Scientist: The surface this nanobody covers lies on a cyanobacterial thioesterase. It is a patch of helix, strand and loop that takes in both ends of the target chain.

The target sequence is MNQEKLLPFETSLSLVVRTYDIDFAGIVSNIVFIRWLEDLRCEILVNHLSIADQLQNGIAPLLIQTKIDYKKSITMTDKPMGTMWISKLKAFKWFVNAEIAIDGIVMATAEQTGCFIDLTTRRPVPVPAELQQKYLEYDQI

The starting nanobody is DVQLVESGGGLVQPGGSLRLSCAASESIFTFNNMAWYRQGPGEQRELVAVIKSNGVPLYADSVKGRFTISRDNAKNMVYLLMSNLRPEDTAVYYCNRPAGDPWGQGTQVTVSS

In silico complex, binder last:
Amino acid sequence: MNQEKLLPFETSLSLVVRTYDIDFAGIVSNIVFIRWLEDLRCEILVNHLSIADQLQNGIAPLLIQTKIDYKKSITMTDKPMGTMWISKLKAFKWFVNAEIAIDGIVMATAEQTGCFIDLTTRRPVPVPAELQQKYLEYDQI
Amino acid sequence: DVQLVESGGGLVQPGGSLRLSCAASESIFTFNNMAWYRQGPGEQRELVAVIKSNGVPLYADSVKGRFTISRDNAKNMVYLLMSNLRPEDTAVYYCNRPAGDPWGQGTQVTVSS
Repeated sequence: MNQEKLLPFETSLSLVVRTYDIDFAGIVSNIVFIRWLEDLRCEILVNHLSIADQLQNGIAPLLIQTKIDYKKSITMTDKPMGTMWISKLKAFKWFVNAEIAIDGIVMATAEQTGCFIDLTTRRPVPVPAELQQKYLEYDQI
Repeated sequence: DVQLVESGGGLVQPGGSLRLSCAASESIFTFNNMAWYRQGPGEQRELVAVIKSNGVPLYADSVKGRFTISRDNAKNMVYLLMSNLRPEDTAVYYCNRPAGDPWGQGTQVTVSS
């Protein structure tokens, strides 16, 4: 899919297929895609709200929902690339979209929704203002 | 951990050209979209151009057709070729990942007759 715009917080990772990721059918297990999505979410935040910042502020993201569309199987010798971006930020919810592709061919797509919580009370808190401000910057292109 | 160093700025006359360079201390460019921003006197920093990790360039309307962004992942370099420069292009130019932190020192471009 050609993208002629910059998606908010767009981040890519080379994903590693390991021997224990392969199920009895000889393809990457569906559960592995959940782990890859978590790796992408962590990478989005690494330079914007680090784990150290989250701990200092006493907050963390909490995943609420995952939707994955498995389009094509991935095998042991494949070198997939994951790409994720923030598709929407609301006052209390974040939304991300992801694609997992091999050589430009989309193998899976995903949507995830979550919030931020206070680590002590475990109650929802607003999406951090720093992320909201940076999200708005992407409208310039 | 990663340091970004901008260079290549200077004083040019209207209609002139400059080539800006961005060097990184580590191999971060291969997987990341990279961008050039600029900040004029008394203005907020604005996004000028993006080079996606797949090589696709994007440009702000104000510079489209005049500026060219490129990358050399083997050298950990991103470039901005600026042509047909105008006084309103006067700014400190910075490179970074889009909406990234921290920022380098930037490189001053001054277009003056």

Colleague: Every structure and binding outcome here is a prediction, with no laboratory measurement behind it. Residues are numbered sequentially along each chain, not by an antibody scheme.

Scientist: Take N33Y/P98Q. Binder N33 in CDR1 rests on target L6 and hydrogen-bonds to E10. Binder P98 in CDR3 lies against target L6 and Y138, with a backbone hydrogen bond to the latter. What happens?

Colleague: Computed binding goes down, and the candidate cannot be placed reliably on the target. Either substitution could disturb the fit around target L6, but their effects cannot be separated here.

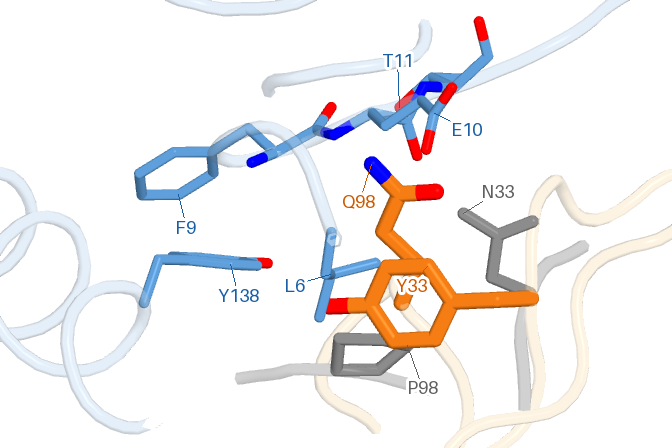
N33Y/P98Q laid onto the earlier pose near target L6, E10 and Y138, with old side chains gray, new ones orange and target residues blue. Only one of the repeated predictions is pictured each time, with dashes for its possible hydrogen bonds; the text follows the consensus of the predictions, so the two can differ.

Scientist: What about F31I in CDR1, where the phenylalanine sits against target S14 and M81?

Colleague: The modelled interaction is essentially unchanged, so the starting design remains the running best. Isoleucine only grazes target S12, which suggests the ring's contacts bring little net benefit.

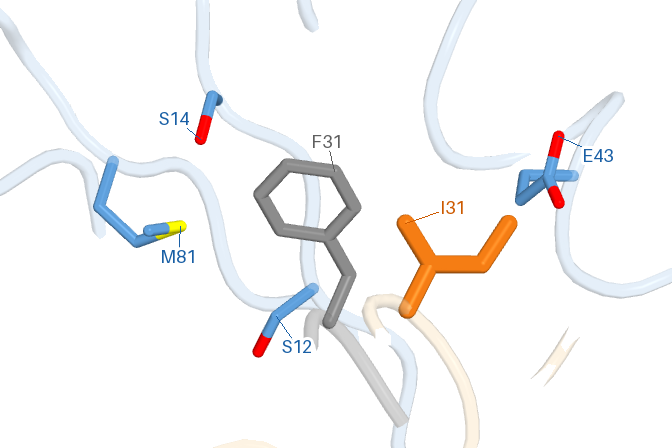
F31I beside target S12, S14, E43 and M81.

Scientist: And N33K, replacing the asparagine that meets target L6 and E10?

Colleague: It is predicted to impair binding, and no dependable pose emerges. Lysine might seem a natural partner for target E10, but it may be too long for the space, and binder K52 already pairs with that charge.

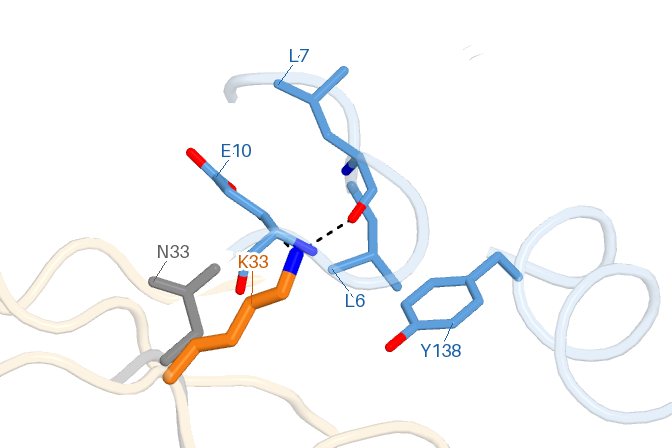
N33K near target L6, L7, E10 and Y138.

Scientist: F31S returns to the ring lying on target S14 and M81. How does serine fare?

Colleague: Computed binding goes up, and this candidate becomes the running best. Serine just brushes target S12, L13 and S14. A small polar residue may let CDR1 settle against this strand more easily than phenylalanine or isoleucine does.

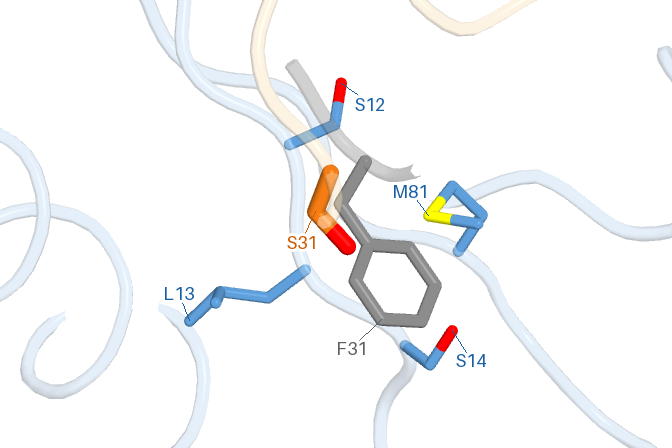
F31S alongside target S12, L13, S14 and M81.

Scientist: In CDR3, A99 nestles against target K134 and Y138. What does A99S do?

Colleague: It is predicted to destabilize the complex, so alanine stays. The binder's placement becomes uncertain, leaving no contacts to explain the result. Possibly the hydroxyl sheds water without finding a partner.

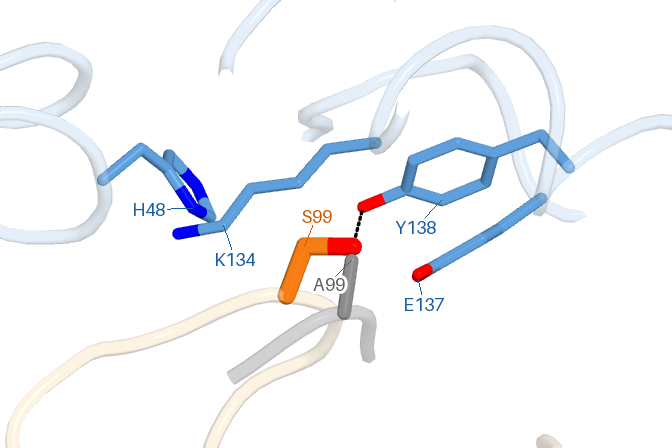
A99S among target H48, K134, E137 and Y138.

Scientist: S53 in CDR2 makes only glancing contact with target S12. What comes of S53Y?

Colleague: The modelled interaction gets stronger, and Y53 joins S31 in the running best. The tyrosine lies against target S12 and M81, probably covering surface that serine is too short to reach.

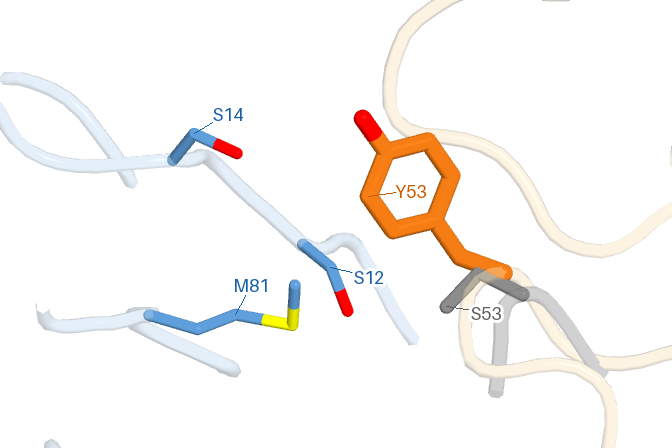
S53Y next to target S12, S14 and M81.

Scientist: How about A99K, at the alanine touching target K134 and Y138?

Colleague: That is expected to enhance affinity, and it is carried forward. Lysine lies along target K134, E137 and Y138 and hydrogen-bonds to the E137 backbone. Its length plausibly supplies both packing and a reach that serine lacks. Elsewhere, binder Y37 and Y53 gain hydrogen bonds to target D139 and S14 respectively, while binder D101 loses its salt bridge to target K134, so the effect may not be purely local.

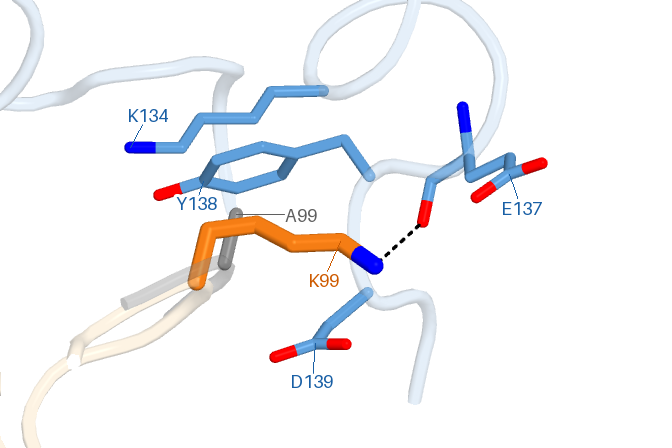
A99K with target K134, E137, Y138 and D139.

Scientist: I28 in CDR1 has no persistent contact with the target. What is the prediction for I28V?

Colleague: Computed binding goes down sharply, so isoleucine stays. Valine makes no lasting contact either. Among other shifts, binder S31 loses a hydrogen bond it has by now formed to target E43, and binder Y53 trades target S14 for T83. I28 may support the loop's shape, though no direct contact explains so large a drop.

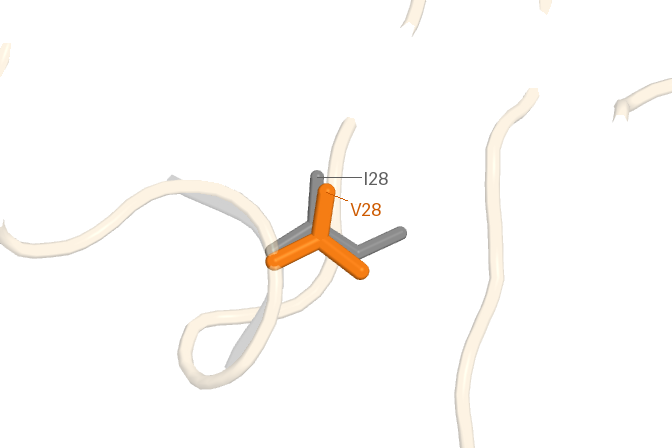
I28V, with no target residue near enough to draw.

Scientist: What does N33Y do alone? In the running best, that asparagine hydrogen-bonds to target E10.

Colleague: The modelled interaction gets much weaker, with no trustworthy pose. The ring is probably too bulky here, in line with the result for lysine.

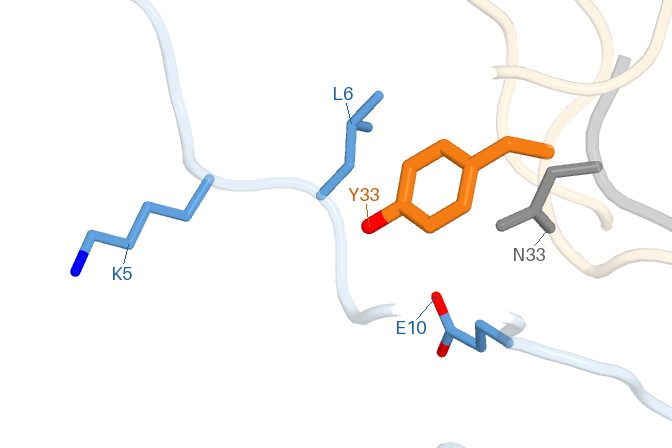
N33Y near target K5, L6 and E10.

Scientist: K52 in CDR2 hydrogen-bonds to the backbone of target N2, Q3 and K5, leans on Q3 and E10, and forms a salt bridge with E10. What follows from K52W?

Colleague: It is expected to reduce affinity greatly, and the binder finds no convincing position. Lysine's ammonium group can serve several backbone carbonyls and a carboxylate together. A rigid, neutral indole presumably cannot take over that job.

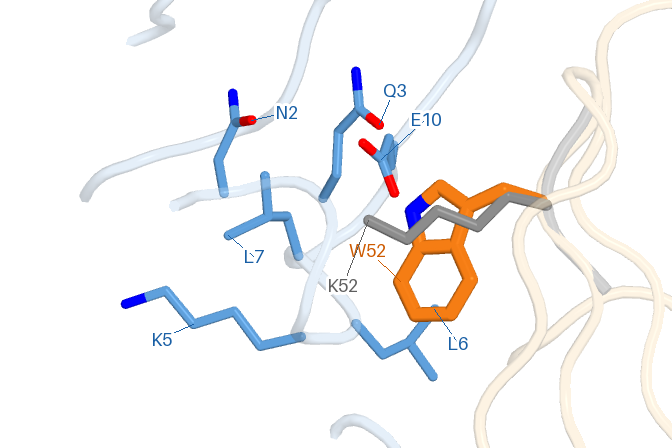
K52W laid onto the earlier pose near target N2, Q3, K5 and E10.

Scientist: Binder S31 now shares a backbone-to-backbone hydrogen bond with target S12, and both touches and hydrogen-bonds to target E43. What about the reversion S31F?

Colleague: It is predicted to impair binding severely. Phenylalanine spreads over target S12, L13, S14 and M81 and keeps a backbone hydrogen bond to S12, but the E43 bond disappears. So do those from binder N32 to target N47 and binder Y37 to target D139. The ring seems to gain packing by displacing more valuable polar contacts.

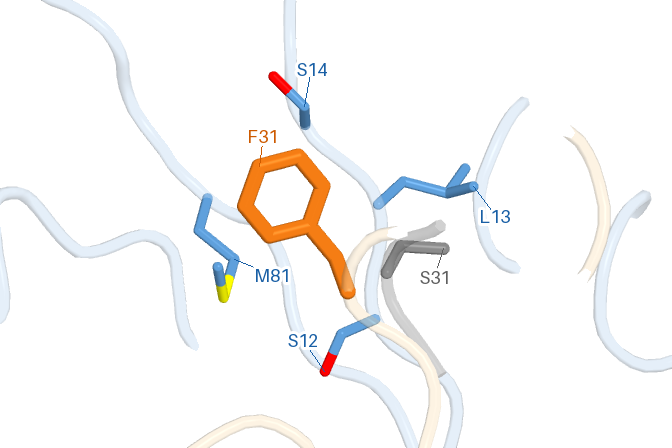
S31F, with the old binder laid onto the new pose, beside target S12, L13, S14 and M81.

Scientist: S31E/K99H changes both the serine bonded to target S12 and E43 and the lysine along target K134, E137 and Y138. How does the pair do?

Colleague: Computed binding goes down steeply. Binder E31 contacts target L13 and hydrogen-bonds to S14, while H99 keeps lysine's neighbours and hydrogen-bonds to target K134 and E137. The bonds from binder N32 and Y37 vanish again, and binder D101 comes near the like-charged target E130. Repulsion between binder E31 and target E43 is plausible, but neither substitution can be blamed alone.

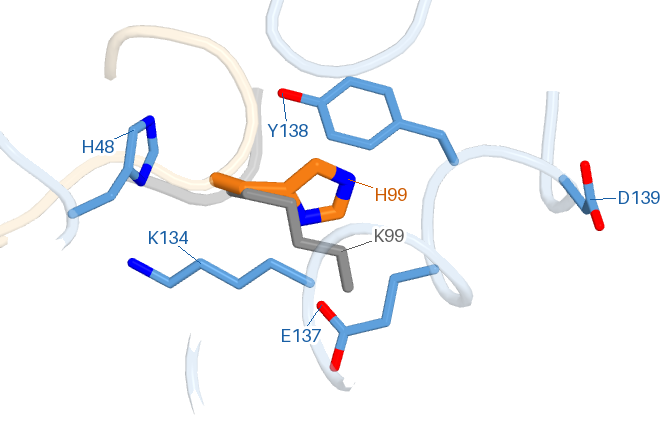
K99H among target H48, K134, E137, Y138 and D139.

Scientist: And T30Y/V50M? T30 in CDR1 skims target E43, and V50 in CDR2 sits against target L6 and I141.

Colleague: Together they are predicted to destabilize the complex badly. The pose is too uncertain to read. Both side chains grow, so crowding at either site is possible.

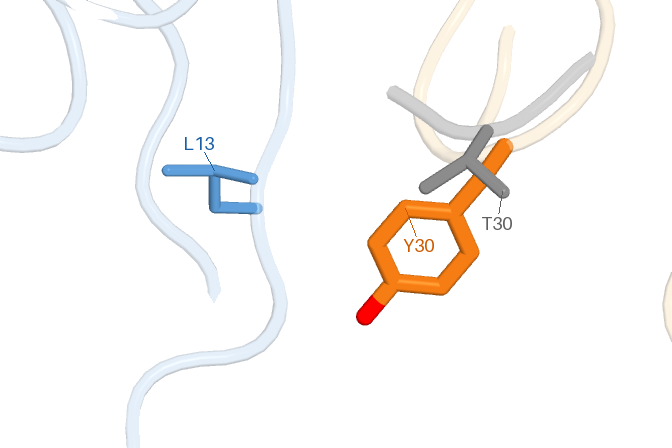
T30Y laid onto the earlier pose near target L13.

Scientist: S27 in CDR1 lightly touches target N47, while R97 in CDR3 lies against it and hydrogen-bonds to its side chain and backbone. What does S27N/R97K give?

Colleague: The modelled interaction gets far weaker. N27 has no stable contact, and K97 holds the side chain of target N47 but not its backbone. Binder S31 also lets go of target E43, and binder Y37 loses its hydrogen bond to target D139, though some contacts form elsewhere. Arginine's broader bonding head may matter, but this candidate does not isolate it.

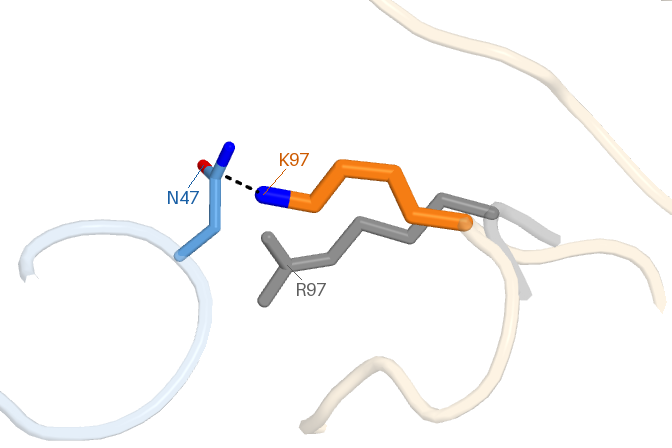
R97K beside target N47.

Scientist: Consider N33V/N54T. Binder N33 hydrogen-bonds to target E10, and N54 in CDR2 rests on target M81. What is the result?

Colleague: The pair is predicted to improve binding and enters the running best. V33 fits against target L6 and E10, T54 scarcely reaches M81, and binder Y53 loses its hydrogen bond to target S14. Compact, nonpolar valine may suit the neighbouring leucine where tyrosine and lysine are too large, though the gain belongs to both substitutions jointly.

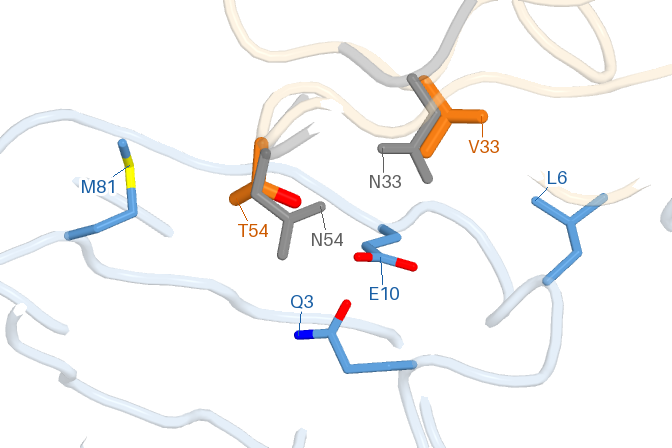
N33V/N54T with target Q3, L6, E10 and M81.

Scientist: Which design is best overall?

Colleague: That last candidate, carrying F31S/N33V/S53Y/N54T/A99K. Its modelled interaction is far stronger than the starting design's, and its interface is predicted with confidence.

Its sequence is DVQLVESGGGLVQPGGSLRLSCAASESIFTSNVMAWYRQGPGEQRELVAVIKYTGVPLYADSVKGRFTISRDNAKNMVYLLMSNLRPEDTAVYYCNRPKGDPWGQGTQVTVSS

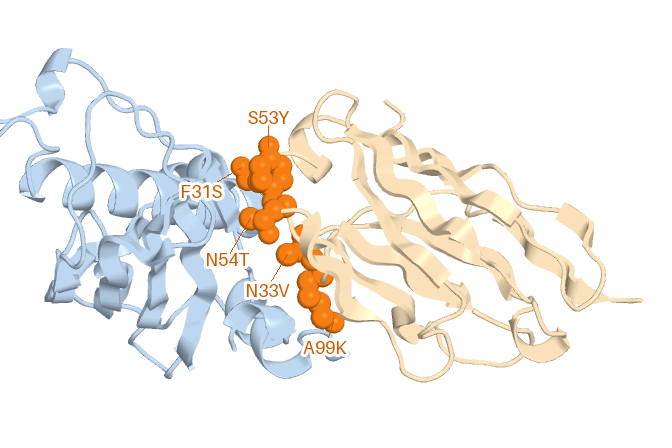
The whole final complex, with the target pale blue, the binder pale orange and side chains that differ from the start as orange spheres.

Scientist: So what does this target want from a binder?

Colleague: In CDR1, the predictions favor a small polar residue at 31, bonding to target S12 and E43, and a compact one at 33 beside target L6 and E10. In CDR2, they favor lysine at 52 for target E10 and the N-terminal backbone, and tyrosine at 53 over target S12. In CDR3, they favor lysine at 99 along target K134, E137 and Y138 and, less certainly, arginine at 97 on target N47. Binder L47, L58 and P98 give nonpolar cover to the patch of target L6, Y138 and I141, while binder N32 and Y37 add hydrogen bonds.

They argue against large side chains at binder positions 31 and 33, tryptophan at 52 and serine at 99. They also disfavor trimming binder I28 to valine, even though it has no lasting contact with the target.